# Side-chain replacements in a nanobody modelled against CcgAII

The target is the CcgAII protein of Enterobacterales, possibly a single domain of it, and the binder is a 125-residue nanobody. All structures and binding outcomes here are computed predictions, with no affinity measurements behind them.

Target sequence: MCEYHDYEIINKYRNIFSELSKTEQSRCGCVYEMYQRNLSTAIDGYLSELTQEDKRKVIQLARAEFDYISPEEITEAIRQNQEDGYCSHGLDPNCCPLGCGDI

Starting nanobody sequence: QVQLVETGGGLVQAGGSLRLSCAASGRTSDLILMAWFRQAPGTEREFVALIVGGSFIQYADSVKGRFVISRDNDKNMAYLQMNSLKSEDTAIYYCGAGRTALLPISEVEGEIDYWGQGTQVTVSS

In silico complex, binder last:
Amino acid sequence: MCEYHDYEIINKYRNIFSELSKTEQSRCGCVYEMYQRNLSTAIDGYLSELTQEDKRKVIQLARAEFDYISPEEITEAIRQNQEDGYCSHGLDPNCCPLGCGDI
Amino acid sequence: QVQLVETGGGLVQAGGSLRLSCAASGRTSDLILMAWFRQAPGTEREFVALIVGGSFIQYADSVKGRFVISRDNDKNMAYLQMNSLKSEDTAIYYCGAGRTALLPISEVEGEIDYWGQGTQVTVSS
Repeated sequence: MCEYHDYEIINKYRNIFSELSKTEQSRCGCVYEMYQRNLSTAIDGYLSELTQEDKRKVIQLARAEFDYISPEEITEAIRQNQEDGYCSHGLDPNCCPLGCGDI
Repeated sequence: QVQLVETGGGLVQAGGSLRLSCAASGRTSDLILMAWFRQAPGTEREFVALIVGGSFIQYADSVKGRFVISRDNDKNMAYLQMNSLKSEDTAIYYCGAGRTALLPISEVEGEIDYWGQGTQVTVSS
């Protein structure tokens, strides 16, 4: 049944992405933009192993529950931050914990 | 304009539980940060918990393991489930919302663009 398969694949990847989220939160601390980008990149690694139909459903889960953004969205966000005077991490360059204001 | 309204405060015995709600109305589509702060008499307002997007969550050390923040973006609601309450949790609890999450947790108050009026939580011994 397509509904049973969908349930199984969604539960599998919800569990995987939940663990990735915990890991990335501990690595990024208080910098949400870095958390989002790092988690989305890790999710992309798992998407590459899926059929296109399953990939679409797992992307829907990732967007709904894990703040997923695509590589194209990440690139556009970086471009927009630069136009708005923020660093590539989405922060005021003078307050970026990665030291962007010194560059 | 955004308006935040807290509900769910009250009097509770130590060890008890309360669930606070924060309803956001107005131009809420870009409120990525929701947070709870509290202020007891004679103290500065202090950070309690935050949620950014749907999955990035942080707590003050004093409430970790006892409080759970959550949100329902479809209803523009944020929640704070407070368990194992202690007398030192007595305070006015404020909901805050912001459009960005650009600062470290110690500076998150500066990211809050909108504040609710607060709801009193009193924990009796």

Numbering runs sequentially along each chain and follows no antibody scheme. The starting design sits mainly on its second binding loop, CDR2. Its Phe56 rests against target Gln25, Cys30, Tyr32 and Tyr35. Its Ser55 hydrogen-bonds to target Tyr35 and Asp67 and, through a backbone bond, to Gln25, while Gly54 makes a backbone hydrogen bond with target Asp67. Binder Ile32 (CDR1) and Val52 (CDR2) lean on target Tyr32, and Leu102 (CDR3) meets target Leu91.

Each trial alters the parent, the best design so far, and is compared with it. Replaced residues always belong to the binder, and only improvements are carried forward.

## Trial 1: serine in place of Ile32, aspartate in place of Phe56, valine in place of Leu102

With these replacements, the binder ends up with worse predicted binding. No reliable pose emerges. All three shrink hydrophobic side chains that touch the target, and Asp56 would bring a charge against target Tyr32 and Tyr35, though its share of the loss is unknown.

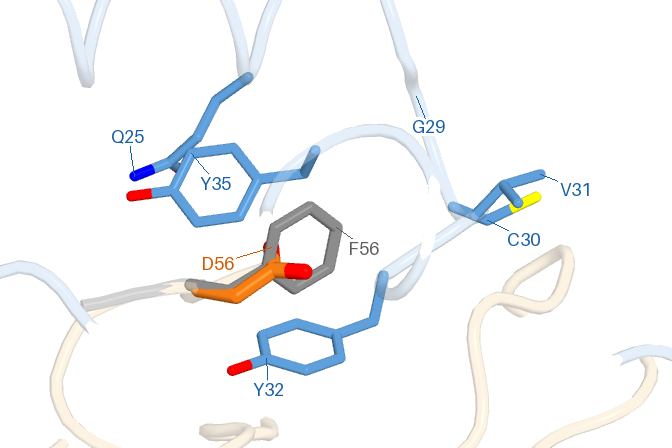
Aspartate in place of Phe56, overlaid on the parent's pose near target Tyr32 and Tyr35 (old side chain gray, new orange, target blue). These views use one predicted model apiece and draw its polar contacts as dashes; the discussion ignores those that don't recur across predictions.

## Trial 2: arginine in place of Ile32, tyrosine in place of Gly53

In this mutant, predicted binding is diminished. The nanobody cannot be placed with confidence. Arginine puts a charge where isoleucine meets target Tyr32, and tyrosine may be too bulky where glycine only grazes target Tyr32 and Asp67.

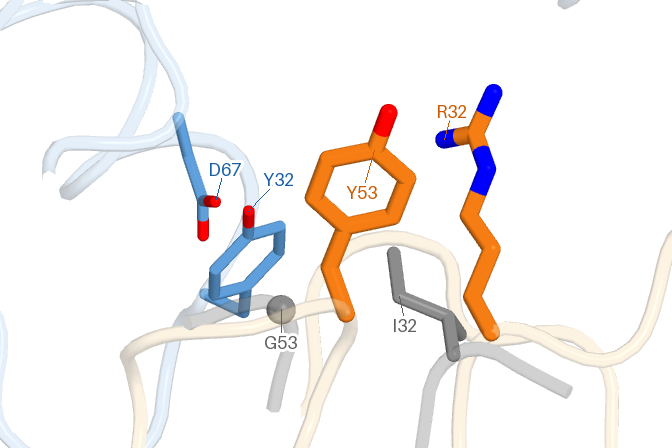
Tyrosine in place of Gly53 and arginine in place of Ile32, with target Tyr32 and Asp67.

## Trial 3: glycine in place of Ser55, phenylalanine in place of Leu102, threonine in place of Ile105

These replacements make predicted binding weaker. The pose becomes uncertain. Glycine lacks the hydroxyl that links Ser55 to target Tyr35 and Asp67, a plausible cost, but the CDR3 changes near target Leu91 and Cys30 may also contribute.

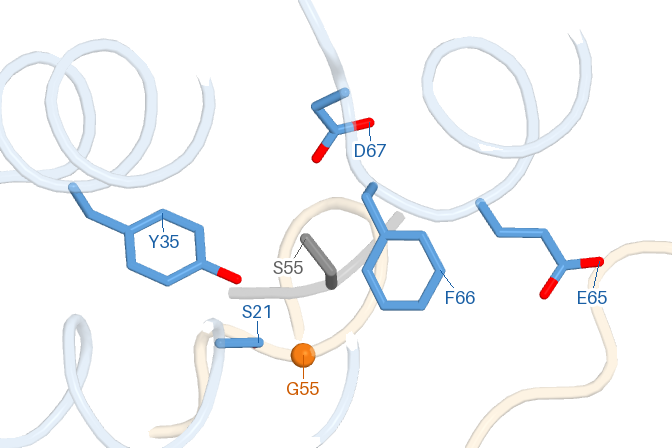
Glycine in place of Ser55, with target Tyr35 and Asp67.

## Trial 4: arginine in place of Ser55, threonine in place of Ile57, arginine in place of Gln58

As for this CDR2 trio, the binder is predicted to bind better. Arg55 gives up serine's bonds to target Tyr35 and Asp67 but reaches further, forming a salt bridge with target Glu65, hydrogen-bonding to Ser18 and lying against Phe66. Positions 57 and 58, previously in slight contact, now both make hydrogen bonds involving backbone atoms with target Gln25. Binder Phe56 also gains target Val31. Charge pairing and the added bonds probably work together, and all three replacements enter the parent.

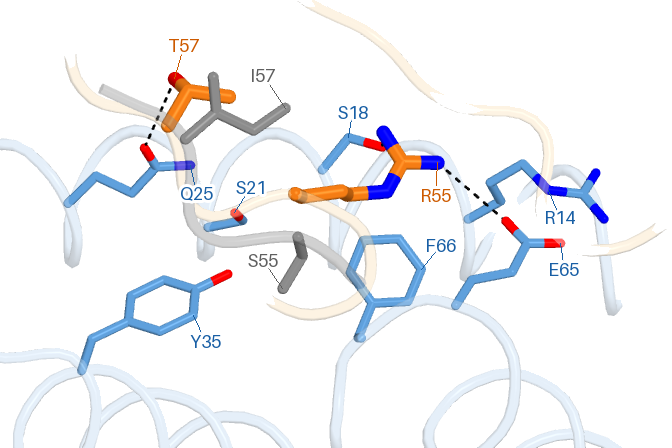
Arginine in place of Ser55 and threonine in place of Ile57, with target Ser18, Gln25, Glu65 and Phe66.

## Trial 5: leucine in place of Phe56, tyrosine in place of Leu102, histidine in place of Ile105

Modelled binding of this mutant is greatly diminished. No dependable pose remains. The two CDR3 positions hardly engage the target in the parent, so suspicion falls on Leu56, which is hydrophobic but offers no flat ring to target Tyr32 and Tyr35.

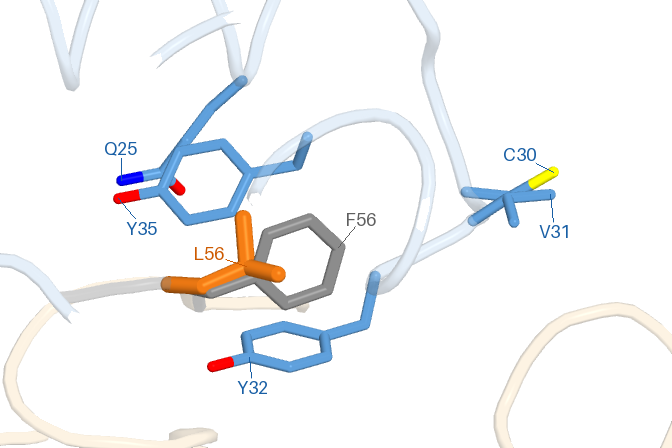
Leucine in place of Phe56, overlaid on the parent's pose near target Val31, Tyr32 and Tyr35.

## Trial 6: aspartate in place of Gly54, tyrosine in place of Thr57, tryptophan in place of Ile105

These changes make predicted binding far weaker. The complex has no convincing arrangement. Asp54 could be repelled by target Glu65 and Asp67, and Tyr57 might disturb the backbone bond with target Gln25. Position 105 has no stable contact in the parent.

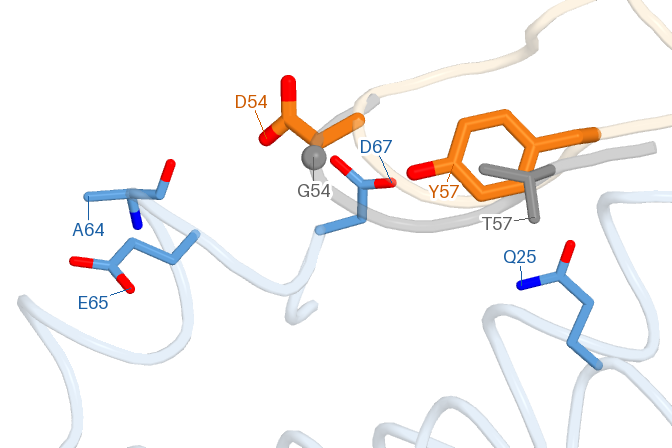
Aspartate in place of Gly54 and tyrosine in place of Thr57, with target Gln25, Glu65 and Asp67.

## Trial 7: leucine in place of Gly53, tyrosine in place of Arg58, glutamate in place of Pro104

Here the binder ends up binding much worse in the prediction. Its placement is unresolved. Leu53 may crowd CDR2, and tyrosine may be unable to reproduce arginine's hydrogen bond to the target Gln25 backbone. Pro104 has no lasting contact to lose.

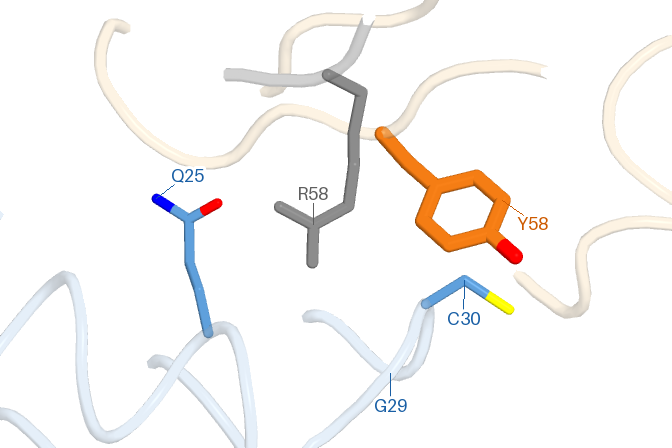
Tyrosine in place of Arg58, with target Gln25, Gly29 and Cys30.

## Trial 8: arginine in place of Gly54, glycine in place of Pro104

The double mutant shows enhanced predicted binding. Arg54 keeps the backbone bond with target Asp67 and lays its side chain against target Glu65 and Asp67, an acidic patch that should suit a positive charge. Gly104 just brushes target Cys95. The pose shifts: binder Arg55 loses target Ser18, and Phe56 trades target Gln25 for Cys30. Neither replacement is tested alone, and both are carried forward.

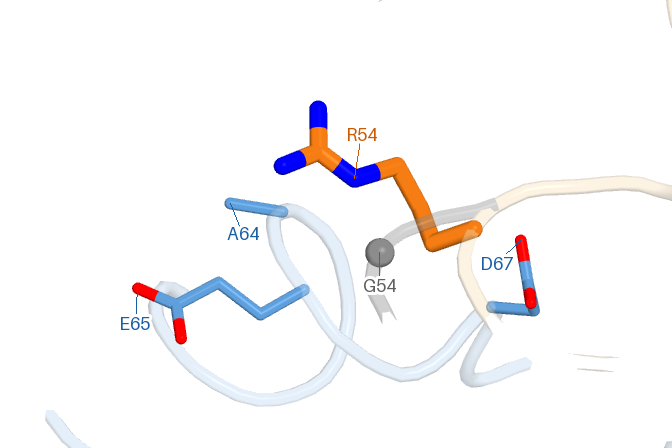
Arginine in place of Gly54, with target Ala64, Glu65 and Asp67.

## Trial 9: threonine in place of Gly53, tryptophan in place of Arg55, tyrosine in place of Val108

The three together make computed binding much weaker. Trp55 retains contact with target Phe66 but cannot form the salt bridge with Glu65. Thr53 gains a hydrogen bond to target Asp67, yet binder Arg54 loses its hold on that residue and binder Ile32 leaves target Tyr32. Tyr108 only skims target Cys30. The losses apparently outweigh the new bond.

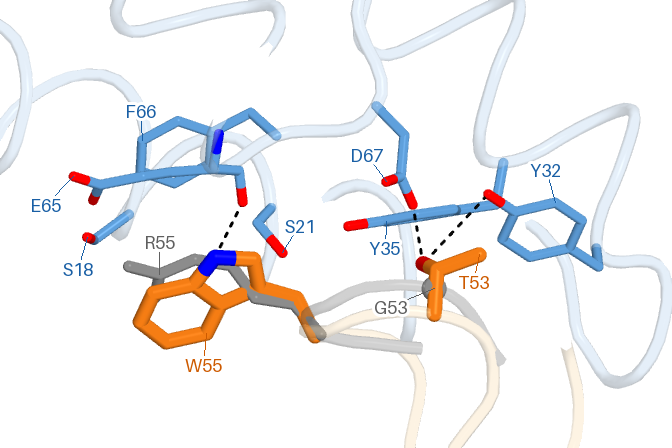
Tryptophan in place of Arg55 and threonine in place of Gly53, with target Glu65, Phe66 and Asp67.

## Trial 10: glutamine in place of Gly53, alanine in place of Phe56

With this pair, the binder is expected to bind far worse. No trustworthy pose is found. Alanine removes the ring that covers target Cys30, Tyr32 and Tyr35, while glutamine adds bulk where the parent has no side chain. Either could be responsible.

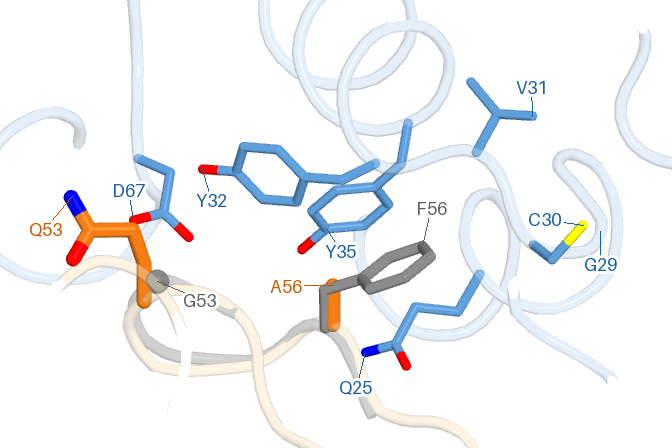
Alanine in place of Phe56 and glutamine in place of Gly53, overlaid on the parent's pose near target Tyr32, Tyr35 and Asp67.

## Trial 11: glutamate in place of Ile32, tyrosine in place of Phe56, glycine in place of Ile105

Predicted binding is reduced in this mutant. Tyr56 keeps a ring against target Tyr32 and Tyr35 and hydrogen-bonds to the backbone of target Gly29 and Val31. However, Glu32 abandons target Tyr32 and sits near the like-charged Asp67, Gly105 loses target Cys95, and binder Arg58 exchanges its bond to target Gln25 for contact with Cys30. The tyrosine itself may therefore be tolerated.

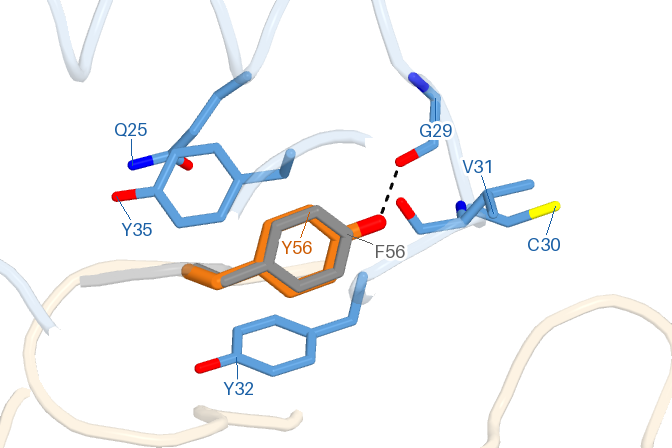
Tyrosine in place of Phe56, with target Gly29, Val31, Tyr32 and Tyr35.

## Trial 12: leucine in place of Gly53, asparagine in place of Phe56

These replacements make modelled binding far weaker. The pose is again undetermined. Small, polar asparagine seems a poor substitute for a ring against target Tyr32 and Tyr35, although crowding by Leu53 could also explain the result.

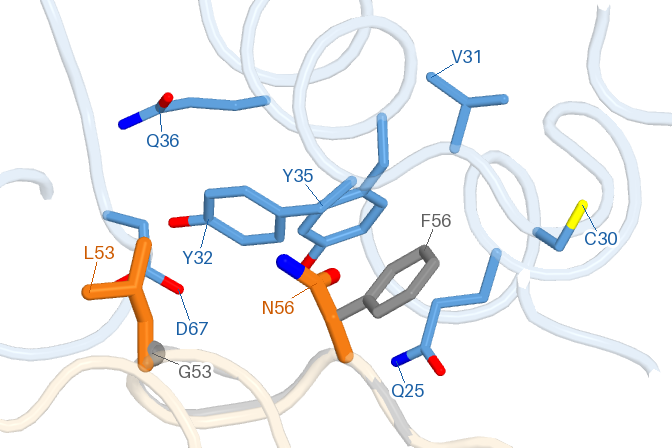
Asparagine in place of Phe56 and leucine in place of Gly53, overlaid on the parent's pose near target Tyr32, Tyr35 and Asp67.

## Trial 13: tyrosine in place of Arg54, tyrosine in place of Leu103

As for the two tyrosines, the binder ends up with poorer predicted binding. Tyr54 still touches target Glu65 and keeps the backbone bond with Asp67, but no longer lies against that aspartate. Position 103 grazes target Cys30 as before, so losing a positive charge beside the acidic patch is the likelier cause.

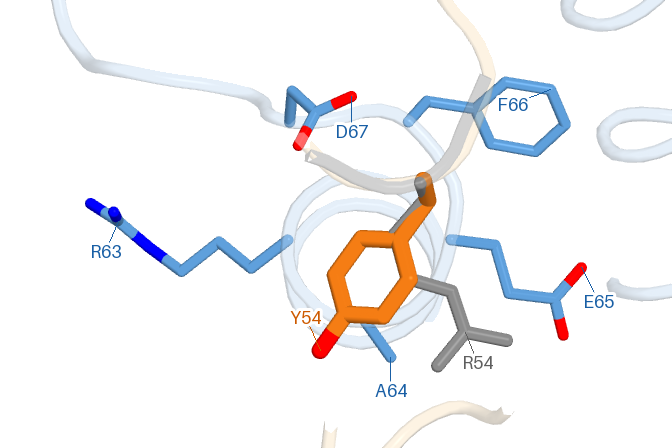
Tyrosine in place of Arg54, with target Glu65 and Asp67.

## Trial 14: leucine in place of Ile32, tryptophan in place of Arg58, isoleucine in place of Ala101

This mutant's computed binding is diminished. Leu32 preserves the contact with target Tyr32, whereas Ile101 loses alanine's light touch there. Trp58 makes no stable contact, forfeiting arginine's bonds to the backbone of target Gln25 and Gly29, and binder Arg55 also loses its backbone bond with target Gln25. Those missing bonds probably matter most.

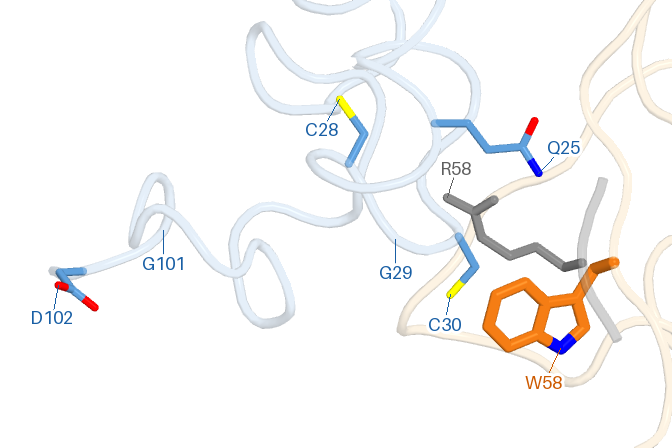
Tryptophan in place of Arg58, with target Gln25, Gly29 and Cys30.

## Trial 15: isoleucine in place of Arg55

Isoleucine at position 55 makes predicted binding far weaker. It keeps the backbone bond with target Gln25 and nestles against target Tyr35 and Phe66, but both the salt bridge with target Glu65 and the hydrogen bond to its backbone disappear. As a lone replacement, it suggests that hydrophobic contact cannot compensate for arginine's polar interactions.

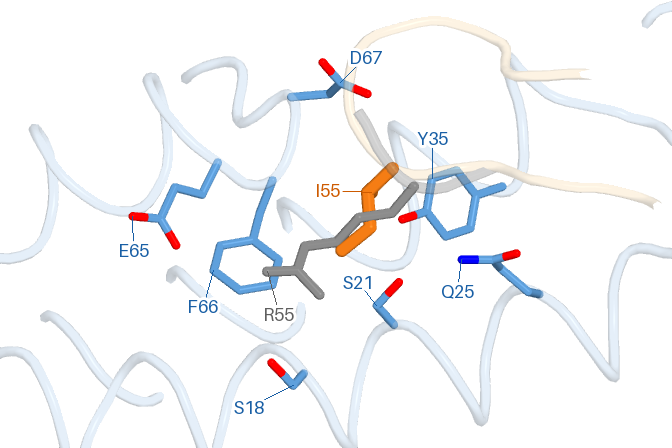
Isoleucine in place of Arg55, with target Tyr35, Glu65 and Phe66.

## Trial 16: leucine in place of Arg55

With leucine here, the binder is predicted to bind worse. Leu55 retains target Gln25 and Phe66 and likewise loses both links to Glu65, supporting the same inference. The contacts do not explain why it costs less than isoleucine.

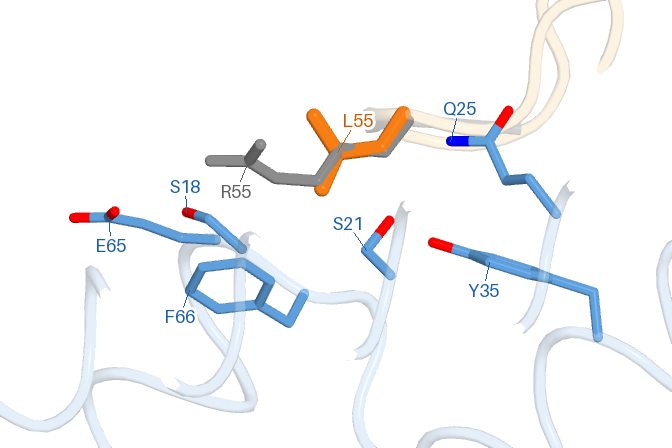
Leucine in place of Arg55, with target Gln25, Glu65 and Phe66.

## Trial 17: phenylalanine in place of Leu102, glutamate in place of Leu103

Predicted binding is enhanced in this CDR3 mutant. Neither new side chain holds a stable contact, and the faint touch of Leu103 on target Cys30 is gone, so the contacts leave the gain unexplained. Both replacements join the parent.

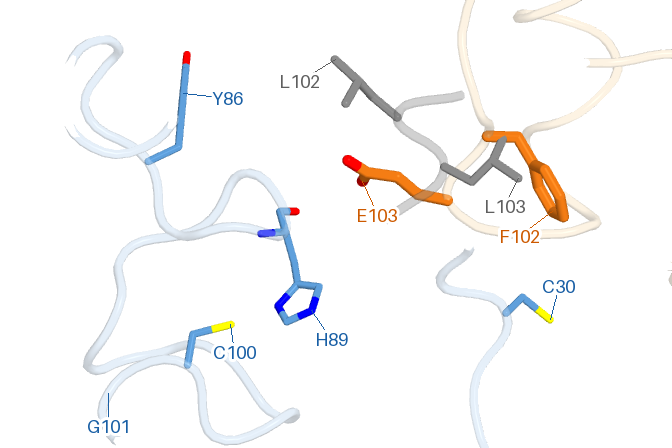
Glutamate in place of Leu103 and phenylalanine in place of Leu102, with target Cys30, Tyr86 and His89.

## Trial 18: proline in place of Phe102

Proline at position 102 makes predicted binding stronger. Neither residue engages the target steadily. Proline restricts backbone motion and might stabilize CDR3, but the contacts give no evidence for this. The replacement is kept.

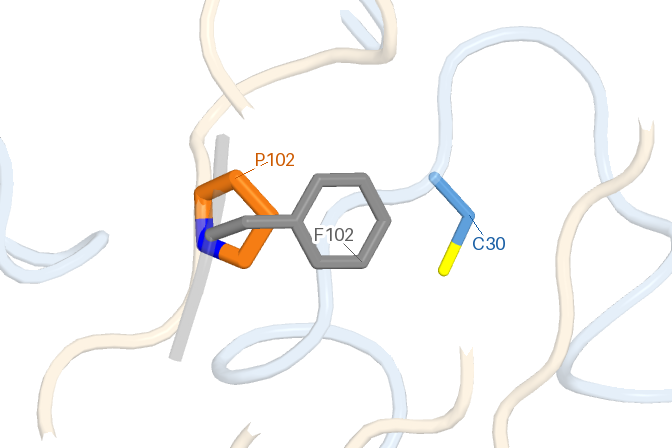
Proline in place of Phe102, with target Cys30.

## Trial 19: alanine in place of Val52, glutamine in place of Arg58

With these two, the binder ends up binding worse in the model. Ala52 still meets target Tyr32. Gln58 rests against target Cys30 but lacks arginine's hydrogen bonds to the backbone of Gln25 and Cys30, perhaps because it is shorter and uncharged.

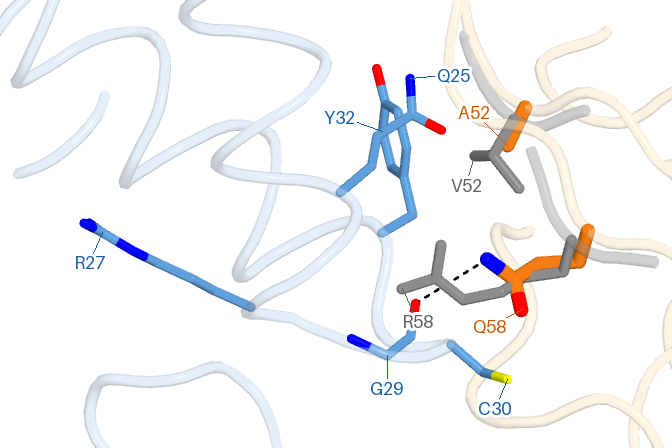
Glutamine in place of Arg58 and alanine in place of Val52, with target Gln25, Cys30 and Tyr32.

## The final design

The best design comes from trial 18. It has a confidently modelled interface and far better predicted binding than the start, and it carries the replacements Arg54, Arg55, Thr57, Arg58, Pro102, Glu103 and Gly104.

Final nanobody sequence: QVQLVETGGGLVQAGGSLRLSCAASGRTSDLILMAWFRQAPGTEREFVALIVGRRFTRYADSVKGRFVISRDNDKNMAYLQMNSLKSEDTAIYYCGAGRTAPEGISEVEGEIDYWGQGTQVTVSS

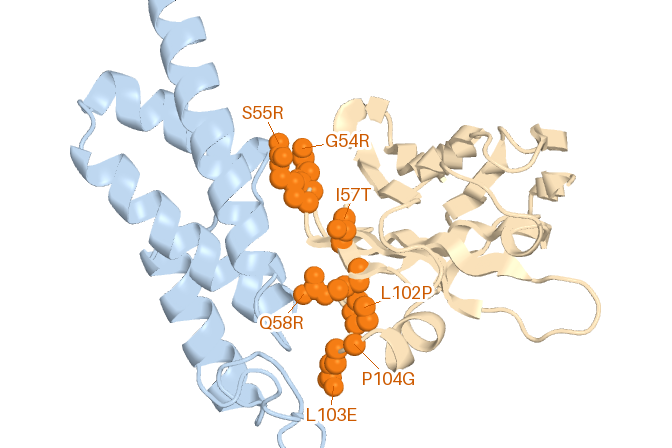
The final complex, with the target pale blue, the binder pale orange and side chains that differ from the start as orange spheres.

## What the predictions favor against CcgAII

The predictions favor an interface carried by binder positions 54 to 58. Arginine at 55 is best supported, since single replacements isolate it: it pairs with target Glu65 and lies against Phe66. Arginine at 54 covers target Glu65 and Asp67 and bonds to the Ala64 backbone. Position 56 appears to need an aromatic ring against target Tyr32 and Tyr35. Threonine at 57 and arginine at 58 supply hydrogen bonds around target Gln25 and Cys30. Binder Ile32, Val52 and Ala101 add nonpolar contact with target Tyr32, and proline is preferred at 102 despite making no stable contact.

The predictions disfavor hydrophobic substitutes for Arg55. On evidence from combined replacements only, they also disfavor acidic residues near target Glu65 and Asp67, a non-aromatic residue at 56, loss of arginine at 58, and each side chain tried in place of Gly53.